Substitutions in a minibinder against a DUF4157 domain-containing protein

The target was the DUF4157 domain-containing protein from Methylotenera.

Target sequence: MAVERPLTQTEQQLFSPYFKAHTLKIVRIIEGYVPFWLFQRMSGVVVGHRIYLRVPLKPLHADLLYSAANIELLAHELTHVEQYLSGMTILKYLWASRCGYQNNPYEIEAYAKGAMVRAAYL

Starting binder sequence: SENLKALKENYEEAAAKLSPEMQEELRILYERAIAAGLSEKNLAKLVKDYKLLKKITKAYIKNNAKTEEDKAEAYAIRGSTFIALIEQAIEAN

A model of the two together, with the target as the first chain:
Amino acid sequence: MAVERPLTQTEQQLFSPYFKAHTLKIVRIIEGYVPFWLFQRMSGVVVGHRIYLRVPLKPLHADLLYSAANIELLAHELTHVEQYLSGMTILKYLWASRCGYQNNPYEIEAYAKGAMVRAAYL
Amino acid sequence: SENLKALKENYEEAAAKLSPEMQEELRILYERAIAAGLSEKNLAKLVKDYKLLKKITKAYIKNNAKTEEDKAEAYAIRGSTFIALIEQAIEAN
Repeated sequence: MAVERPLTQTEQQLFSPYFKAHTLKIVRIIEGYVPFWLFQRMSGVVVGHRIYLRVPLKPLHADLLYSAANIELLAHELTHVEQYLSGMTILKYLWASRCGYQNNPYEIEAYAKGAMVRAAYL
Repeated sequence: SENLKALKENYEEAAAKLSPEMQEELRILYERAIAAGLSEKNLAKLVKDYKLLKKITKAYIKNNAKTEEDKAEAYAIRGSTFIALIEQAIEAN
């Protein structure tokens, strides 16, 4: 069974300009296991305050250094955590997807924020 | 109770459309929910949420599913979502 962890201090510092402190404090990361809610093509899934990642992120000790793609992925997933904290539910998310994933406004927002954070990191 | 009977029927319905691997994941969560002894309030909510999930799945299939593979995918999403709803019900208990 996968074991969840909080964000490290380095991760919290990295994302602190872009997400609320409460979000960064409460989020939990589960690596190496992804429930099958979206297709296998998804790198991660968010339920409530838990981010499930298909592939473990490179371990951070002080290392801070994620690839730009990992920064974008985490920012995307953290956006979903904030959406849940603001009242999105699994069912609201799925209703928003009824006309296709690419038209889901929750996903459009998450992709936009992921791209913005990645661009700021570069 | 009526909600326990409905939950069992919902589990059987959802499982019937799933791969063996996903059937096992759903079975594990269903059995954990039974063992946890969900309150009547949490059971009622879970039953109501699954009814809505069925409606969402039907709408998705109507709007987006062109092939049998698309339908199977929609049912897999329904099953995965039901697993998540059951987990949430256990946590709320």

Every structure and binding outcome here was predicted by computation, and none was measured.

1. The first mutant was I56F/A59I/N64W/I77W. On binder helix 3, Ile56 lay against target Leu91, Leu94 and Trp95, Ala59 grazed target Arg98, and Asn64 hydrogen-bonded to that arginine's backbone. Ile77, on helix 4, met target Phe39. With these substitutions, the binder's predicted hold loosened greatly, and the starting design remained the parent. The mutant could not be placed reliably on the target. Four larger side chains may have overcrowded the interface, but none could be blamed individually.

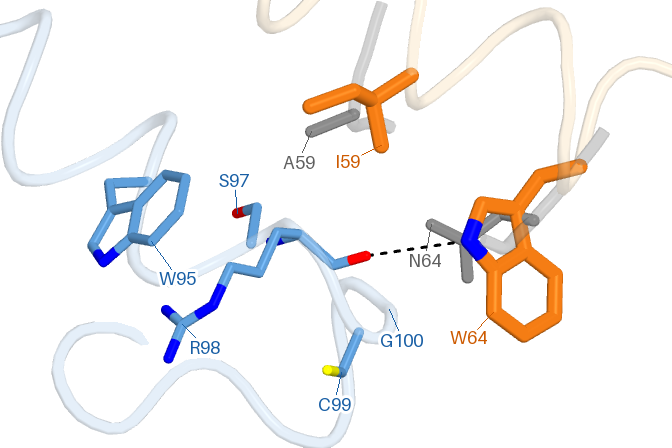
N64W and A59I near target Trp95, Arg98 and Cys99, with old side chains gray, new ones orange and target residues blue. Dashes in these pictures mark polar contacts in a single prediction; the text counts only contacts that most of the models share.

2. A59V changed only the helix 3 alanine that grazed target Arg98. Predicted binding was far tighter, and this mutant became the parent. Val59 rested against both Trp95 and Arg98 of the target, probably because its branched side chain filled space that a methyl group could not. The gain came despite the loss of the salt bridge from binder Glu73 to target Arg41.

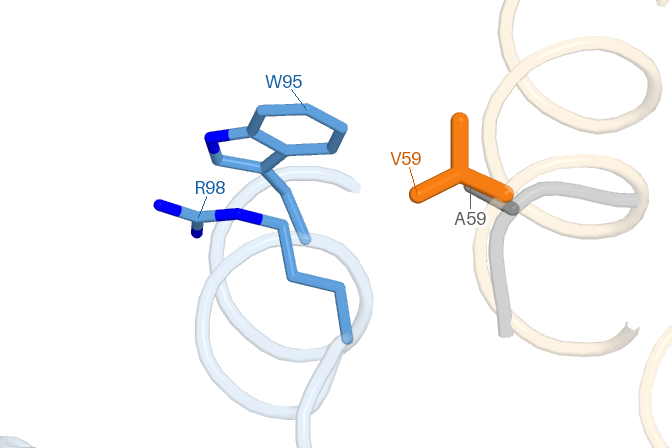
A59V with target Trp95 and Arg98.

3. Next came L85R, which put a charge on helix 4 where leucine had touched target Leu91. Relative to the parent, modelled affinity was about the same, and the substitution was not kept. Arg85 found no lasting partner on the target, suggesting that the leucine's contact was dispensable.

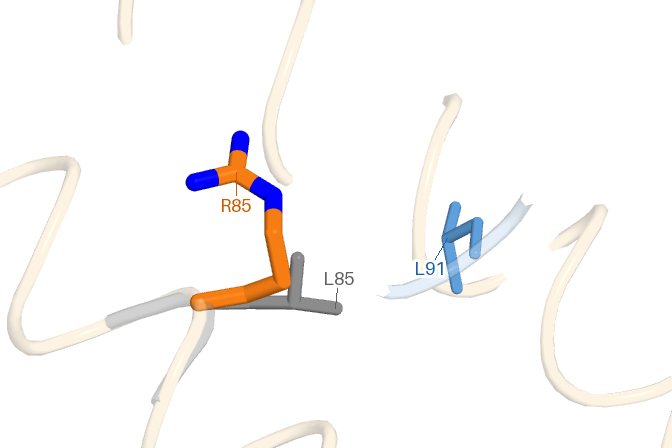
L85R with target Leu91.

4. L85V shortened the same leucine beside target Leu91. This was expected to weaken the complex, so the parent stayed. Val85 also lacked a stable target contact, but arginine had lost that contact without penalty, so the contacts did not explain the difference. Valine's poorer fit to helical backbones may have contributed.

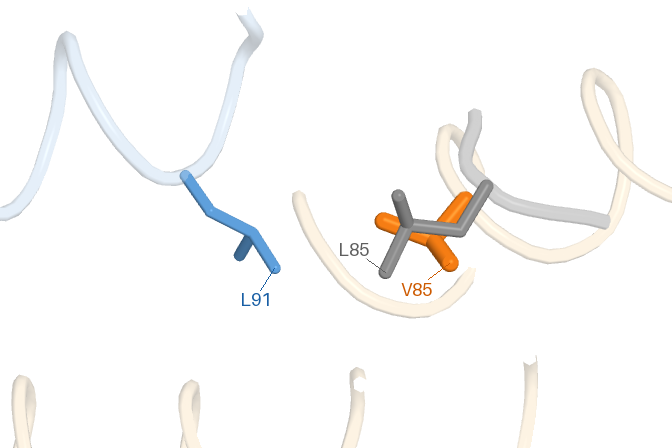
L85V with target Leu91.

5. N63Y replaced a helix 3 asparagine that hydrogen-bonded to the backbone of target Arg98. Set against the parent, the mutant was inferior in predicted binding and was dropped. Tyr63 only brushed that arginine, and binder Met22 lost contact with target Trp37. A short amide probably suited this backbone site better than a bulky ring.

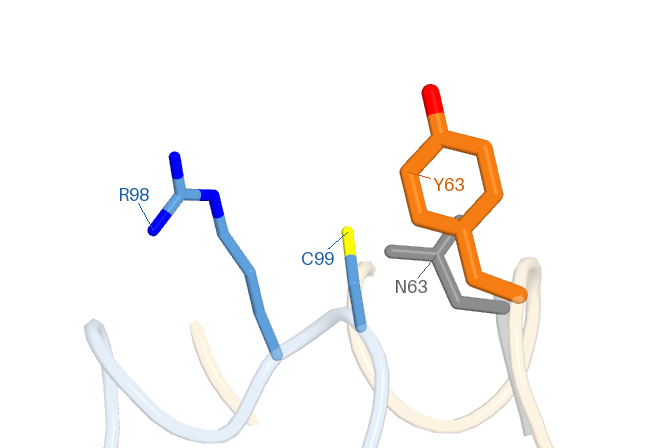
N63Y beside target Arg98 and Cys99.

6. L52I moved the branch point of a helix 3 side chain lying against target Leu91. With isoleucine present, the predicted hold stayed much the same, and the parent was retained. Ile52 kept the contact, so either aliphatic shape seemed adequate. The bridge from binder Glu73 to target Arg41 returned without evident benefit.

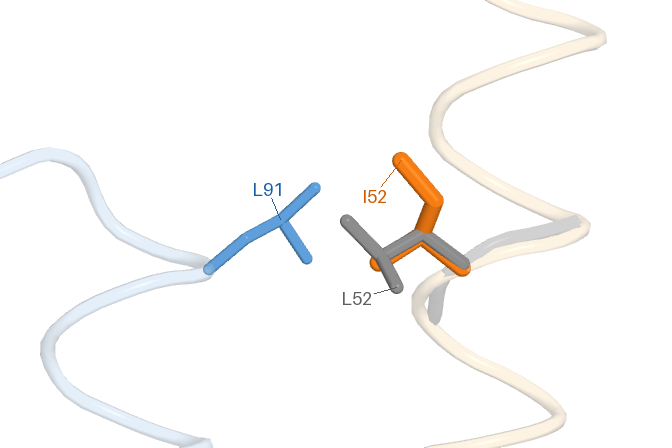
L52I with target Leu91.

7. L53S made the neighbouring leucine, also against target Leu91, small and polar. In computed binding it was about level with the parent, which stayed. Ser53 only skimmed target Leu91 and Leu94, and binder Ile56 lost target Leu91. New helix 4 contacts may have compensated: binder Ser80 met target Phe36, while binder Ala84 and Leu85 reached target Ile90.

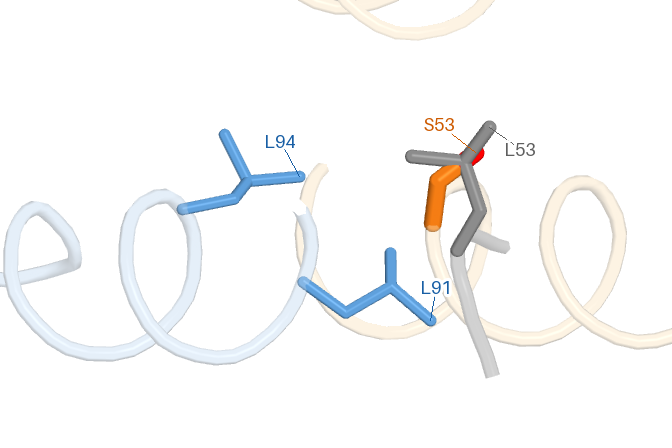
L53S near target Leu91 and Leu94.

8. A84I enlarged a helix 4 alanine that touched target Trp37. Modelled affinity rose, and this mutant, which also carried A59V, became the parent. Ile84 reached target Leu38 and Val47, plausibly burying more nonpolar surface than alanine could. The salt bridge from binder Glu91 to target Arg50 was lost along the way.

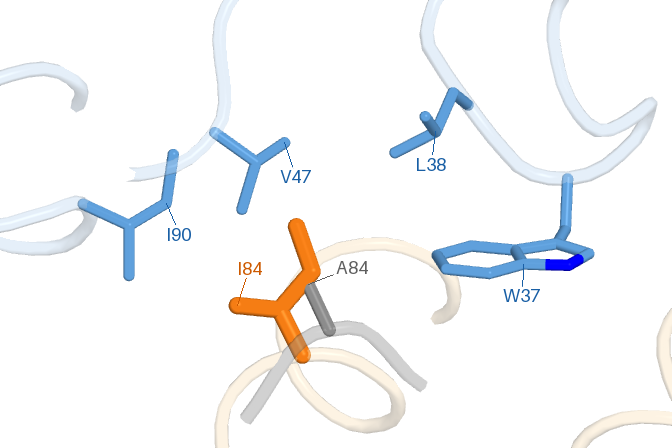
A84I among target Trp37, Leu38, Val47 and Ile90.

9. L29H/K55F/Y60M/E87D spanned three binder helices. Leu29 on helix 2 and Lys55 on helix 3 had no consistent target contact, Tyr60 on helix 3 leaned on target Arg98, and Glu87 on helix 4 grazed target Trp37. The combination was expected to strengthen the complex, and all four substitutions were carried forward. Binder Phe55 now lay against target Trp95. His29 lightly touched target Trp37, Met60 brushed target Leu94 and Arg98, and Asp87 had no regular partner. Binder Leu85 gained target Ile90, while binder Asn64 lost a hydrogen bond to the backbone of target Gly100. The new aromatic pairing was a plausible contributor, but no mutant isolated it.

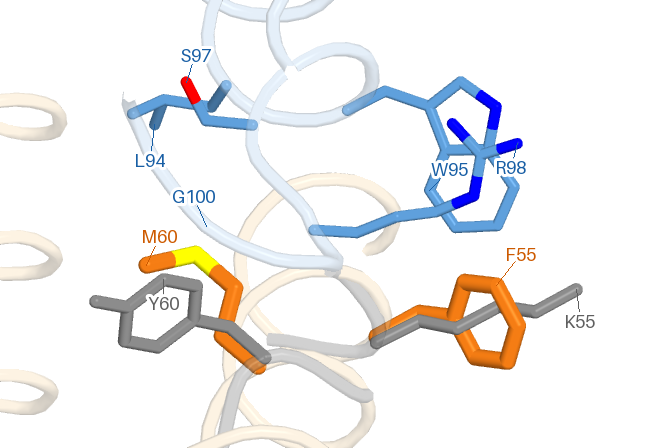
Y60M and K55F near target Leu94, Trp95 and Arg98.

10. L85V recurred in the new parent, where the helix 4 leucine touched both Ile90 and Leu91 of the target. The two designs were about equal in predicted binding, and leucine stayed. Val85 retained only a glancing contact with target Ile90. The contrast with mutant 4 suggested that the cost of valine depended on the surrounding sequence.

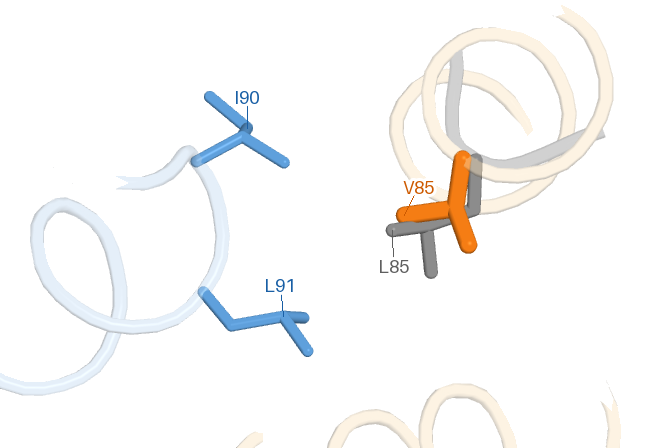
L85V with target Ile90 and Leu91.

11. E21D shortened a helix 2 glutamate resting on target Phe36. With aspartate there, the modelled hold was essentially unchanged, and the substitution was not adopted. Asp21 still met the ring, so this contact apparently did not need the extra methylene.

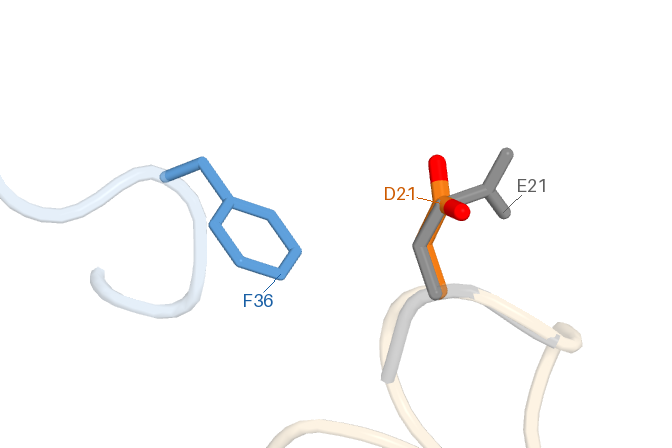
E21D beside target Phe36.

12. E25L/I56S/E73K/I77V altered four contacting residues. Glu25 on binder helix 2 touched target Phe36 and Trp37, and Ile56 on helix 3 sat among target Leu91, Leu94 and Trp95. On helix 4, Glu73 paired with target Arg41, and Ile77 met target Phe39 and Leu94. Predicted binding was far looser, so the parent stood. Leu25 and Lys73 made no lasting target contacts, Ser56 only grazed target Trp95, and Val77 only grazed target Leu94. Binder Leu53 lost target Leu91, though binder Ser80 settled against target Trp37. Reduced hydrophobic burial and a reversed charge near an arginine could both have hurt, but their shares could not be separated.

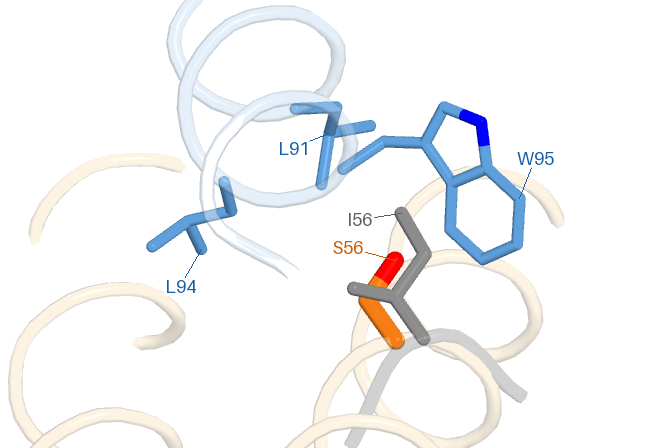
I56S with target Leu91, Leu94 and Trp95.

13. E21A/E25R/I77N/N93Q followed. In the parent, binder Glu21 touched target Phe36, Glu25 touched target Phe36 and Trp37, and Ile77 touched target Phe39 and Leu94. The binder's terminal Asn93 had no stable contact. Computed affinity neither rose nor fell appreciably, and the parent was kept. Ala21, Arg25 and Asn77 retained target Phe36, Trp37 and Phe39 respectively, Gln93 stayed unengaged, and binder Ile84 gained target Phe39. These positions seemed tolerant of quite different chemistry, at least in this combination.

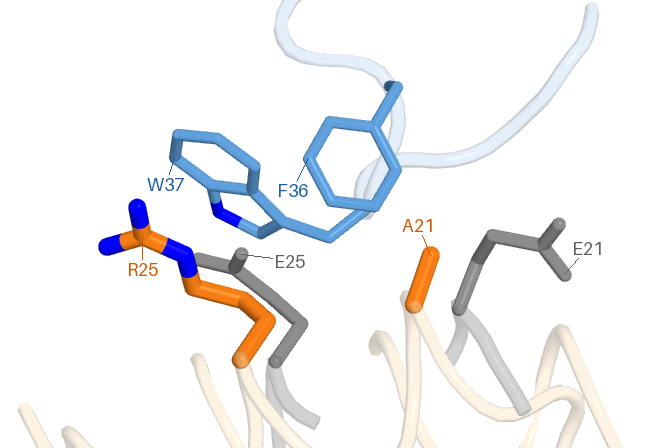
E25R and E21A beside target Phe36 and Trp37.

14. S80L removed the helix 4 hydroxyl from a residue that hydrogen-bonded to the backbone of target Trp37. It was expected to weaken the complex and was not kept. Leu80 lay against that tryptophan, but binder Glu25 and Ile83 lost their contacts with it, and binder Ile77 lost target Phe39. The leucine probably both sacrificed the hydrogen bond and crowded its neighbours off this target loop.

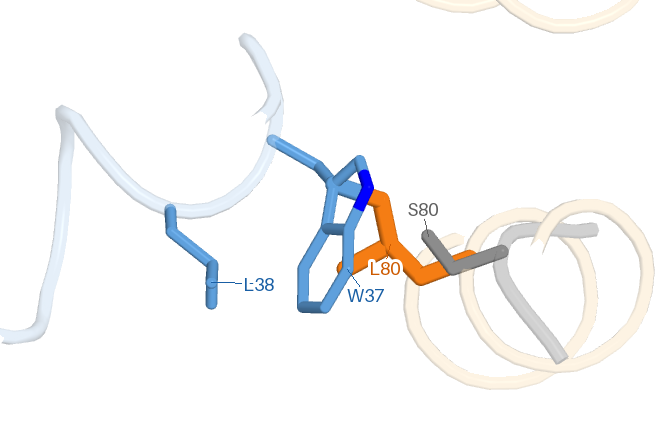
S80L with target Trp37 and Leu38.

15. L53I/V59F/M60H/T81V fell mostly on binder helix 3, where Leu53 touched target Leu91, Val59 met target Trp95 and Arg98, and Met60 brushed target Leu94 and Arg98. Thr81, on helix 4, contacted target Ile90 and Leu94. Against the parent, the mutant was far inferior in predicted binding and was discarded. Ile53 shifted to target Leu94, Phe59 kept target Arg98 but traded Trp95 for Cys99, His60 skimmed target Arg98, and Val81 kept threonine's partners. Binder Ile56 lost target Leu91, binder Ile77 lost target Phe39, and binder Asn63 lost its hydrogen bond. An oversized residue at binder position 59 might have displaced the helix, although V59F was never tested alone.

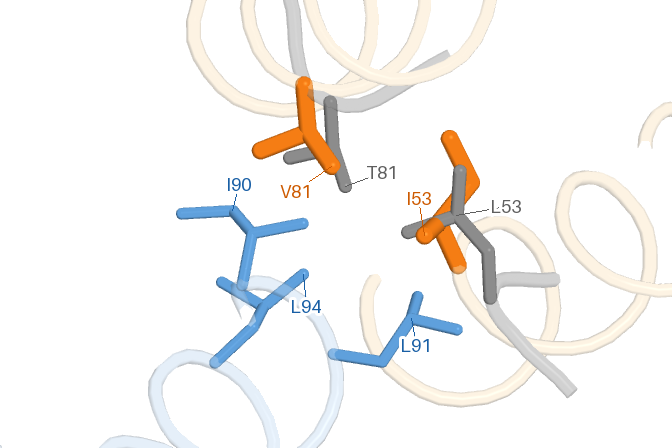
T81V and L53I near target Ile90, Leu91 and Leu94.

16. L53I/F55Y/E73H/I77Y changed Leu53 and Phe55 on binder helix 3, which touched target Leu91 and Trp95 respectively. On helix 4 it replaced Glu73, bridged to target Arg41, and Ile77, against target Phe39 and Leu94. With all four present, the predicted hold loosened greatly, and the parent remained. Ile53 again moved to target Leu94 and His73 had no lasting contact, while both tyrosines kept their predecessors' partners. Binder Ile56 lost target Leu91, binder Val59 lost target Trp95, and binder Asn63 lost its hydrogen bond. Helix 3 appeared to have been unseated, perhaps by extra bulk at position 77 or altered branching at 53.

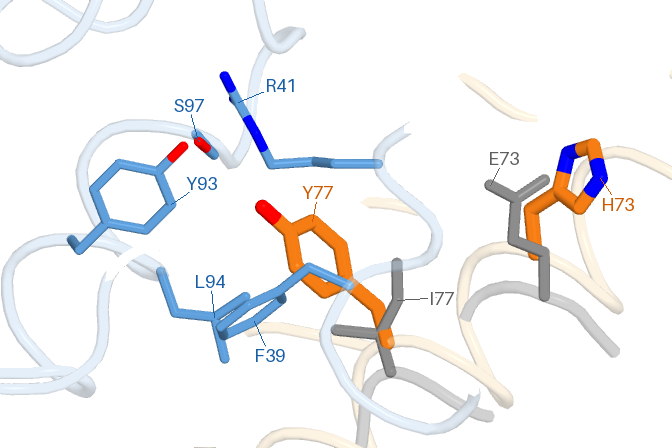
I77Y and E73H near target Phe39, Arg41 and Leu94.

The best design was mutant 9, carrying L29H/K55F/A59V/Y60M/A84I/E87D, and it was predicted to bind far better than the start.

Final binder sequence: SENLKALKENYEEAAAKLSPEMQEELRIHYERAIAAGLSEKNLAKLVKDYKLLKFITKVMIKNNAKTEEDKAEAYAIRGSTFIILIDQAIEAN

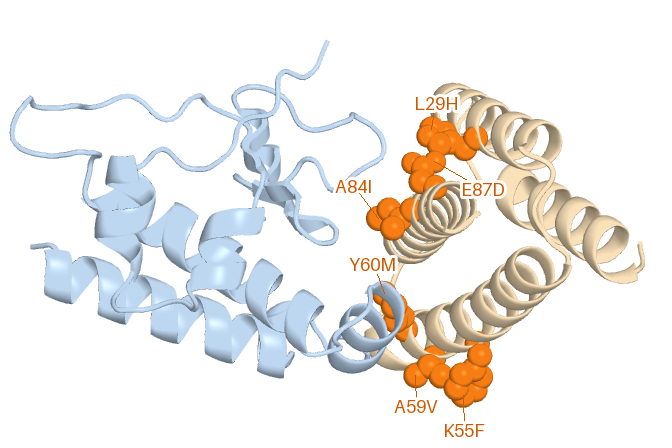
The final complex, with the target pale blue, the binder pale orange and side chains that differ from the start as orange spheres.

The predictions favored closely fitted nonpolar side chains against the target helix bearing Ile90, Leu91, Leu94 and Trp95. Binder Ile56 sat centrally, surrounded by Leu52, Leu53, Phe55, Val59, Ile77, Thr81 and Leu85. The clearest gains came from replacing alanines with branched aliphatic residues: Val59 against target Trp95 and Arg98, and Ile84 against target Leu38 and Val47. Where the binder met target backbone, the predictions favored small polar residues, namely Asn63 at target Arg98 and Ser80 at target Trp37.

Salt bridges seemed secondary, and binder positions 21 and 52 accepted the alternatives tried, while position 85 depended on residue and background. The predictions argued against bulky replacements for binder Asn63 or Ser80, and against combinations that enlarged or shrank several of the central side chains on helices 3 and 4 at once.